The target was the YopX protein domain-containing protein.

Target sequence: MGVRRSDYLIIGYDIGYDQYHPDKYDEFEELNEIKEEGKLTYLIDFMNGEYFFVGEIIKCDEEGINGFGTVCLEEHSYEFIDSRMRVKRYIKEKFGMKNVLPRLYLINHFS

Starting minibinder sequence: MDEVREELIRKFAEVLGIDPDKFEERFDNYSASFDIEDDDDLAAYVARFAAELAKEGGLSEDVARAIGSIVLDFWRELEREQ

Computed backbone of the complex, before any changes:
Amino acid sequence: MGVRRSDYLIIGYDIGYDQYHPDKYDEFEELNEIKEEGKLTYLIDFMNGEYFFVGEIIKCDEEGINGFGTVCLEEHSYEFIDSRMRVKRYIKEKFGMKNVLPRLYLINHFS
Amino acid sequence: MDEVREELIRKFAEVLGIDPDKFEERFDNYSASFDIEDDDDLAAYVARFAAELAKEGGLSEDVARAIGSIVLDFWRELEREQ
């Protein structure tokens, strides 16, 4: 029942908490429940209402149990080209936001 | 699209040390069957092609970073124009 902290490393974009609409709940819930490496997810700050990230998960540590270990990432690596493109395209098609730039985020997510 | 396309081709050809006209010809063949919707897609496809060519010659980490930087810088510019 207490506050949980889960940690995520994603290629993503904060589309803004105001994009959450209860009448689209089924769609939000499906992606919000997905927390697996390589998968597109929503990270919605229901606790504080401060963000709504859309992104692809690089690393995740549900409930802070395992940690990430040592991670060396370079934001400019071409290895993230496809991930950024998929996230950009999804955001454009789903939310109508053009020319967004998904970035590398480390998110301490409280729920 | 045409001005963006030519600039991206020039930059990637320079990184790879390939004649831009030959790079473009090969990219046109590579991309003939792809549905490139906008400049976001274009940048990603040119970068993918550049990476494939680099792999043929033994992709170095310096070349991989240069490819990534070109596309990321381009996408940053698109974001600013909103």

Every structure and binding effect here was computed rather than measured.

## Design 1

We began with two mutations in the binder's helix 4, Trp75 to Glu and Arg76 to His. The tryptophan lay against target Arg84, Met85, Lys88 and Leu101, while the arginine paired with target Glu75 and touched His76 and Leu101. As a result of these mutations, predicted affinity decreased. No reliable binding arrangement emerged. Trading a broad aromatic surface for a charge may have hurt, but neither mutation was tested alone.

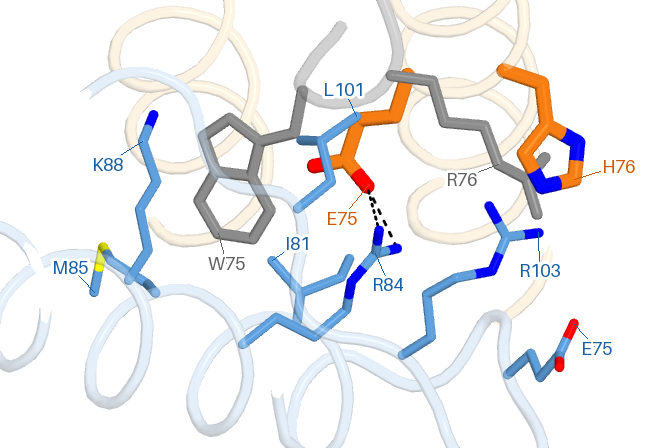
Trp75 to Glu and Arg76 to His near target Glu75, Met85 and Leu101, with old side chains gray, new ones orange and target residues blue. Each close-up shows one of several predicted models, with close polar atoms joined by dashes; the text counts only contacts that most of the models share.

## Design 2

Back on the starting binder, the mutation was Glu79 to Asp, also in helix 4. The glutamate rested on target Leu101 and formed a salt bridge with Arg103. The predicted consequence was weakened binding. The binder's placement became uncertain. Aspartate keeps the charge but is one carbon shorter, so reach was probably the problem.

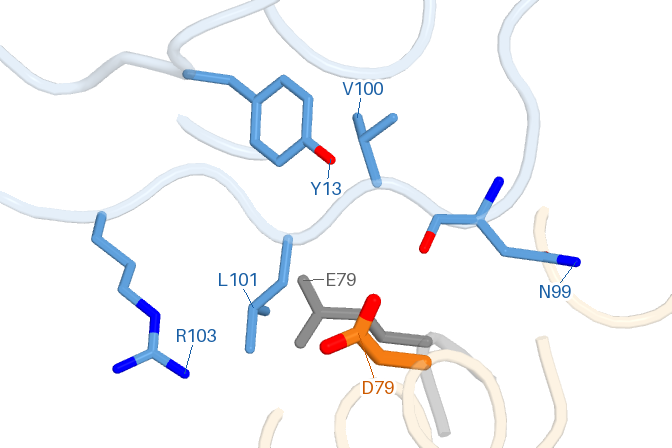
Glu79 to Asp beside target Leu101 and Arg103.

## Design 3

This design combined Asp41 to Pro and Arg48 to Leu in helix 3 with Gly68 to Val and Glu79 to Lys in helix 4. Asp41, Arg48 and Glu79 paired with target Arg89, Asp82 and Arg103 respectively, and Gly68 grazed the target around Tyr78. Owing to these mutations, the modelled complex weakened. Its contacts could not be trusted. Removing salt bridges and putting proline in a helix were both plausible causes.

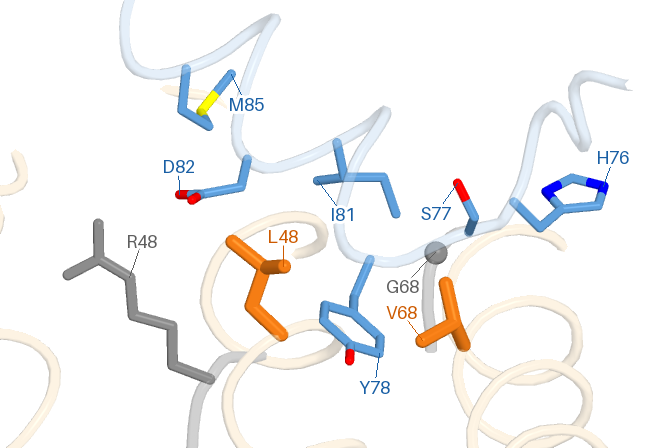
Arg48 to Leu and Gly68 to Val near target Tyr78, Asp82 and Met85.

## Design 4

Next came Ala51 to Val in helix 3 and Gln82 to Asn at the binder's tail. The alanine touched target Tyr78, and the glutamine hydrogen-bonded to the backbone of target Lys98 and Asn99. What the pair produced was tighter predicted binding, making this the best design so far.

Val51 stayed against Tyr78, while Asn82 kept the backbone bonds and added a hydrogen bond to Asn99 itself. That bond, or more nonpolar surface against the tyrosine ring, could explain the gain.

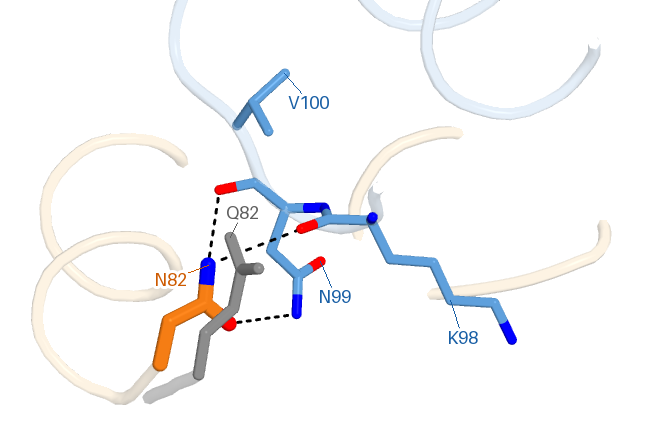
Gln82 to Asn beside target Lys98 and Asn99.

## Design 5

On that background, we had Glu37 to Asp in a binder loop and Arg76 to Glu in helix 4. Glu37 formed a salt bridge with target Lys92; Arg76 formed one with target Glu75 and leaned on Leu101. As a result of the two mutations, computed affinity increased, and both were carried forward.

Asp37 made no lasting contact, and binder Arg48 came away from target Met85. Glu76, however, kept Leu101 and paired with target Arg103. In the starting design, Arg76 had sat close to that same positive charge, so the reversal seemed the likelier contributor.

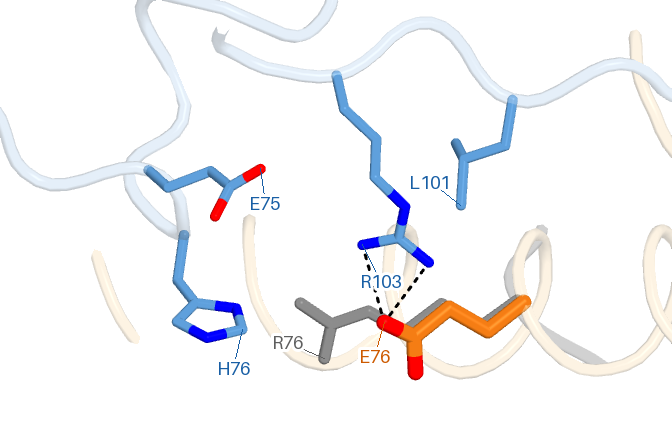
Arg76 to Glu among target Glu75, Leu101 and Arg103.

## Design 6

Here the mutations were Ala44 to Ile in helix 3 and Ile67 to Val in helix 4. Ala44 sat against target Met85, while Ile67 only brushed target Ile81. The predicted consequence was greatly weakened binding. With no dependable structure to inspect, we could only suspect that a branched side chain crowded the space alanine had occupied.

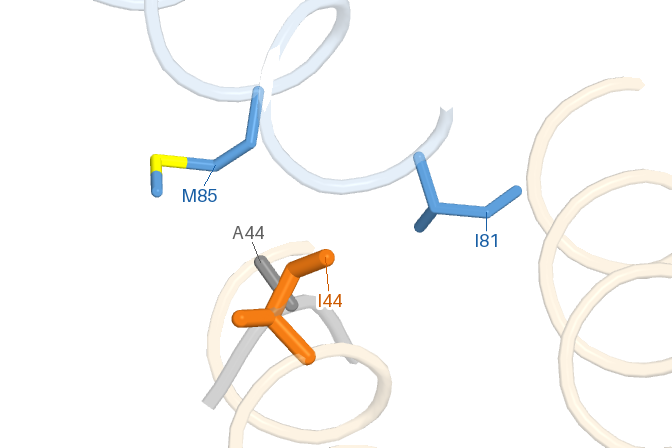
Ala44 to Ile beside target Ile81 and Met85.

## Design 7

Two helix 3 neighbours changed together, Ala47 to Glu and Arg48 to Lys. The alanine lightly touched target Ile81, and the arginine paired with target Asp82. Owing to these mutations, the modelled complex weakened sharply. The binder found no convincing position. A charge beside nonpolar Ile81 may have been costly, or lysine may have reproduced the salt bridge poorly.

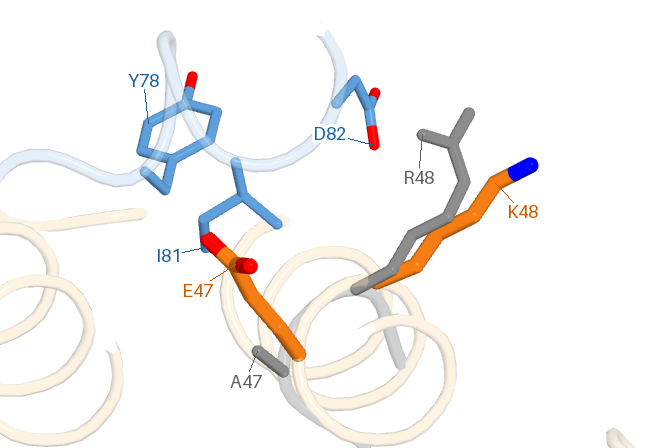
Ala47 to Glu and Arg48 to Lys, overlaid on the earlier design's pose near target Ile81 and Asp82.

## Design 8

We returned to the binder alanine facing target Met85, with Ala44 to Leu on its own. What this produced was much weaker predicted binding. The new contacts were unresolved, but the result suggested that, with the binder seated this way, there was little room for a larger side chain.

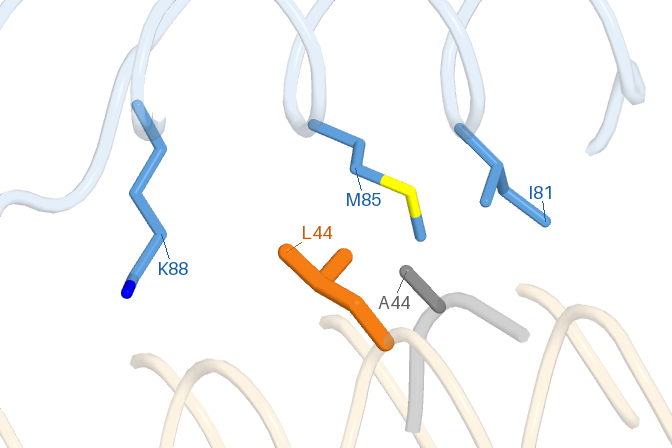
Ala44 to Leu near target Ile81, Met85 and Lys88.

## Design 9

Glu79 to Asp came up again, now on the best design so far, where the glutamate rested on target Leu101 without a salt bridge. As a result of the mutation, predicted affinity fell steeply. No clear docking remained. Here the extra carbon of glutamate may have mattered for nonpolar contact as well as for reach.

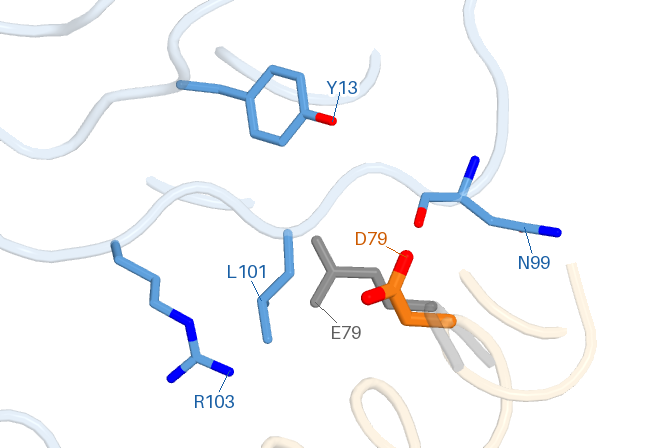
Glu79 to Asp, overlaid on the earlier design's pose near target Leu101 and Arg103.

## Design 10

This time Glu79 to Asp was joined by Asn82 to Pro. Glu79 touched target Leu101, and Asn82 hydrogen-bonded to target Lys98 and Asn99. The computed consequence was severely weakened binding, with no trustworthy geometry. Proline lacks asparagine's hydrogen-bonding amide, but Asp79 alone had already been very costly, so the proline's share was unclear.

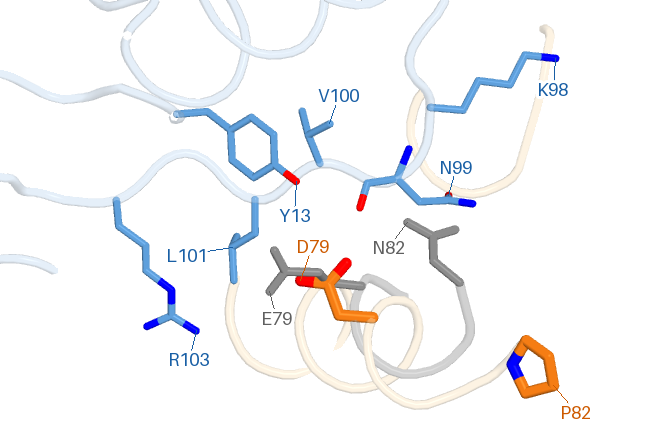
Glu79 to Asp and Asn82 to Pro near target Lys98, Asn99 and Leu101.

## Design 11

Ala47 to Glu was now paired with Leu59 to Trp, in the loop between helices 3 and 4. Ala47 skimmed target Ile81, and Leu59 lay against target Tyr78. Owing to the pair, the predicted complex became far weaker. Its arrangement was uncertain. Both designs containing Glu47 had fared badly, hinting at an unwelcome charge, although tryptophan's bulk could also have been responsible here.

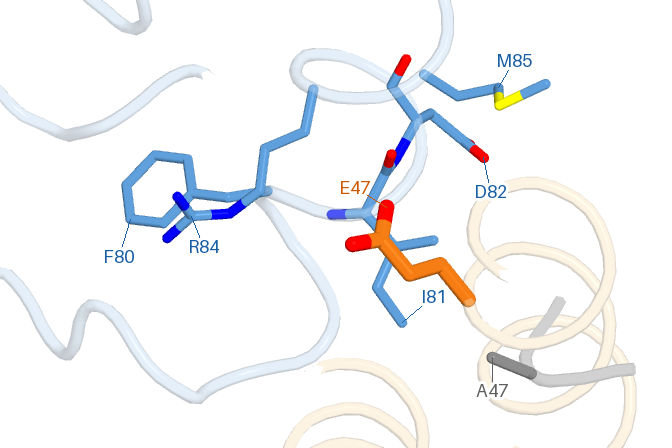
Ala47 to Glu, overlaid on the earlier design's pose near target Ile81, Asp82 and Met85.

## Design 12

This design carried Ser60 to Asn in a loop, plus Ser69 to Asp, Trp75 to Ala and Glu76 to Arg in helix 4. The serines had little or no target contact. Trp75 covered target Arg84, Lys88 and Leu101, and Glu76 paired with target Arg103. What these mutations produced was far weaker expected binding. No contacts could be assigned with confidence, but losing the large ring and restoring a positive charge near Arg103 were reasonable suspects.

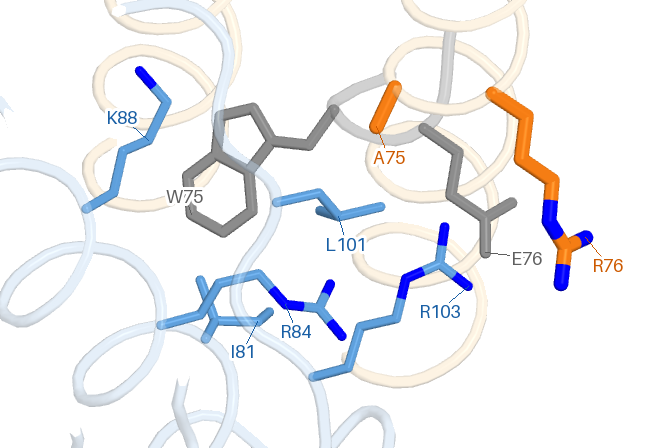
Trp75 to Ala and Glu76 to Arg near target Arg84, Lys88, Leu101 and Arg103.

## Design 13

Ala47 to Leu changed only the helix 3 residue that grazed target Ile81. As a result, modelled affinity dropped substantially. The binder could not be placed reliably. Since leucine is uncharged, limited space offered an explanation that also fitted the glutamate variants.

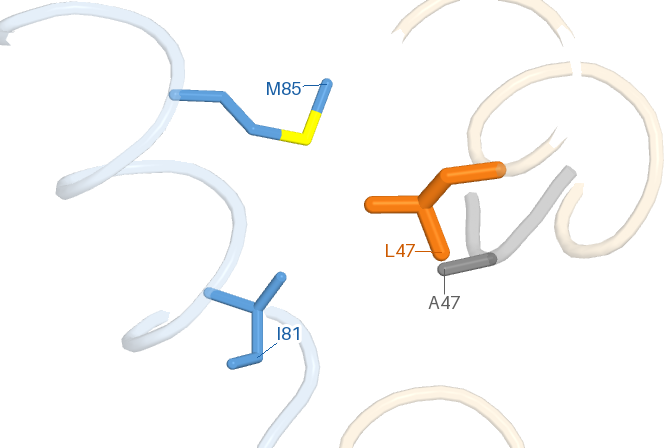
Ala47 to Leu beside target Ile81 and Met85.

## Design 14

In helix 4, we then had Gly68 to Tyr and Glu79 to Thr. The glycine lay just within reach of target His76, Tyr78 and Ile81, and the glutamate met target Leu101. The predicted consequence was a large loss of binding. Without a credible pose, the cause stayed open: tyrosine may not have fitted, or threonine may have been too short.

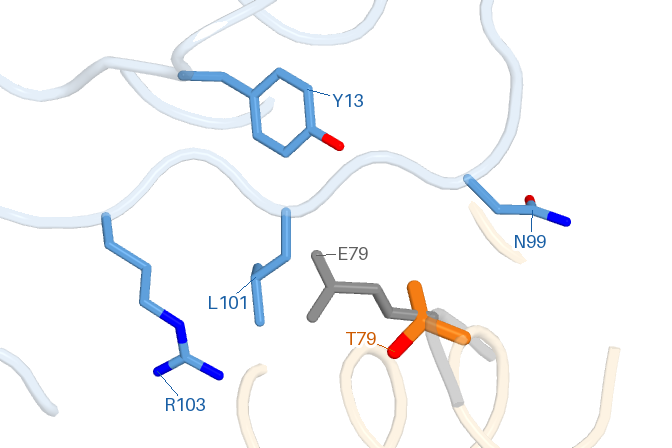
Glu79 to Thr, overlaid on the earlier design's pose near target Leu101 and Arg103.

## Design 15

Ala44 to Phe and Leu59 to Phe put aromatic rings at the binder positions touching target Met85 and Tyr78, respectively. Owing to these mutations, the computed complex weakened greatly. The interface was left undefined. Crowding at position 44 would fit the earlier isoleucine and leucine results, though Phe59 could have contributed.

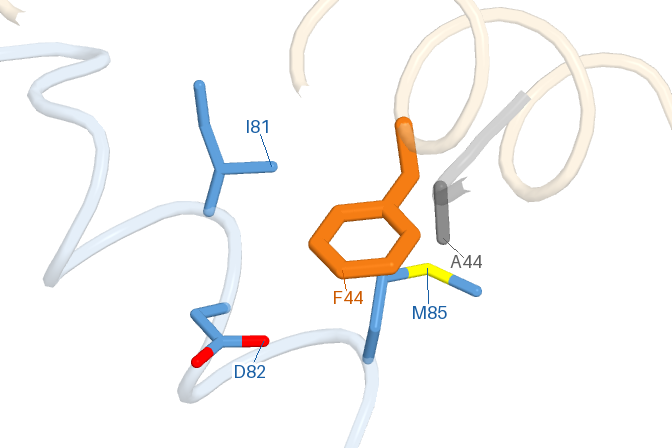
Ala44 to Phe near target Ile81, Asp82 and Met85.

## Design 16

The single mutation Asp41 to Ser replaced a helix 3 residue that formed a salt bridge with target Arg89. What it produced was tighter predicted binding, and this became the best design so far.

Ser41 only brushed target Met85, while binder Trp75 regained contact with that methionine. The binder may have settled more comfortably, but the contacts did not fully explain why giving up a salt bridge helped.

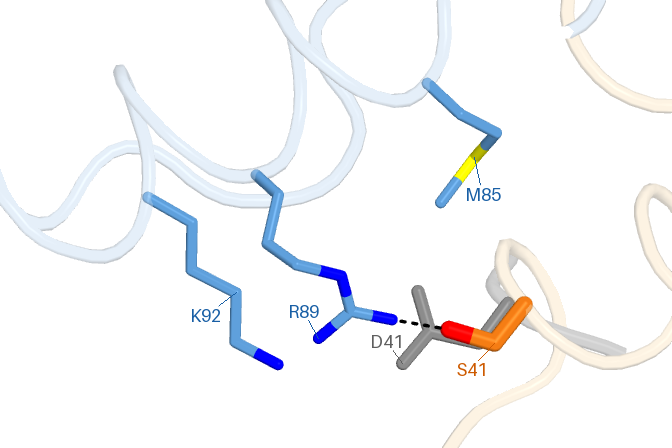
Asp41 to Ser near target Met85, Arg89 and Lys92.

## Design 17

From there came Asp40 to Val, Ser41 to Asp and Ala44 to Leu in helix 3, with Glu79 to Asp in helix 4. All three helix 3 residues touched target Met85, Ser41 only faintly, and Asp40 paired with target Lys88. Glu79 now bridged to target Arg103 and both touched and hydrogen-bonded to Leu101. As a result of these mutations, predicted affinity increased greatly, and all four were kept.

The binder shifted on the target. Val40 nestled against target Lys88, Asn99, Val100 and Leu101, with a backbone hydrogen bond to Asn99. Asp41 paired with Lys88, and Leu44 reached target Arg84, Met85 and Leu101. Asp79 had no stable contact. In the binder's loop, Asp37 took over target Lys92 as Asp38 moved to Lys88, while binder Val71 and Leu72 left target Ile81 and Leu101, respectively.

Leu44 and Asp79 had each been unfavourable alone. The new seating probably gave leucine room, in a nonpolar patch shared with Val40, and made reach at position 79 less important. No single mutation could be given the credit.

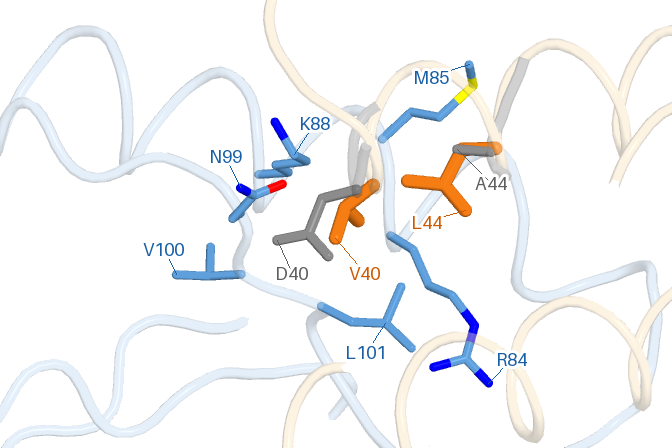
Asp40 to Val and Ala44 to Leu, with the old binder overlaid on the new pose, near target Met85, Lys88, Val100 and Leu101.

## Design 18

That binder then received Lys55 to Glu in helix 3 and Trp75 to Ala in helix 4. Lys55 made glancing contact with target Tyr78, while Trp75 now spread across target Tyr13, Asn99, Val100 and Leu101. The predicted consequence was weakened binding, and neither mutation was kept.

Glu55 still grazed Tyr78, but Ala75 retained only Leu101. The lost aromatic surface was the likelier cause, although the charge reversal was not tested separately.

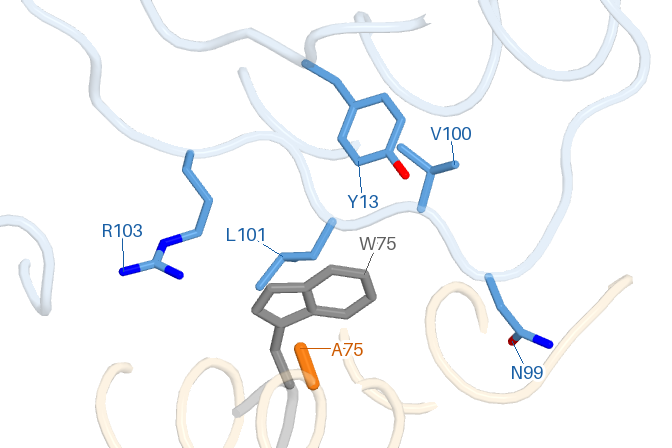
Trp75 to Ala near target Tyr13, Asn99, Val100 and Leu101.

## What the predictions favoured

The best overall was design 17, with far stronger predicted binding than the start and a confidently modelled interface. It carried Glu37 to Asp, Asp40 to Val, Ala44 to Leu, Ala51 to Val, Arg76 to Glu, Glu79 to Asp and Gln82 to Asn.

Final sequence: MDEVREELIRKFAEVLGIDPDKFEERFDNYSASFDIDDDVDLALYVARFAVELAKEGGLSEDVARAIGSIVLDFWEELDREN

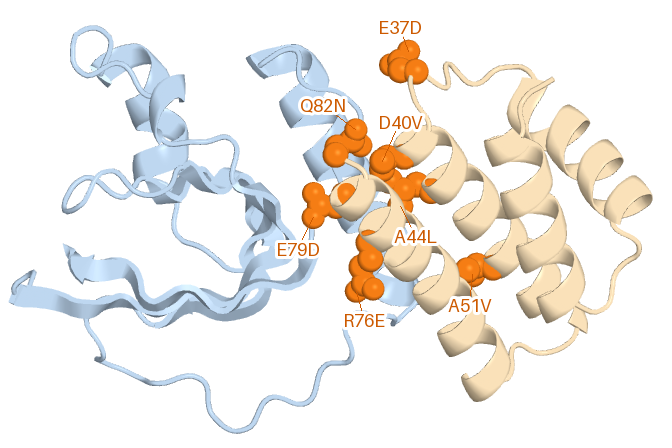
The whole final complex, with the target pale blue, the binder pale orange and side chains that differ from the start as orange spheres.

The predictions favoured a nonpolar centre, with binder Val40, Leu44, Val71 and the large ring of Trp75 gathered around target Leu101. Binder Leu44, Tyr45 and Arg48 covered target Met85, and the aliphatic Val51, Leu59 and Ala64 met target Tyr78.

Around that centre, they favoured complementary charges: acids at binder positions 37, 38 and 41 for target Lys92 and Lys88, an acid at 76 for target Arg103, and arginine at 65 for target Glu74.

They argued against enlarging binder Ala47 and, less directly, against removing Trp75 or enlarging Gly68. Bulk at position 44 and a shorter acid at 79 were things to avoid in the original seating, and were favoured only in the combination that included Val40 and repositioned the binder.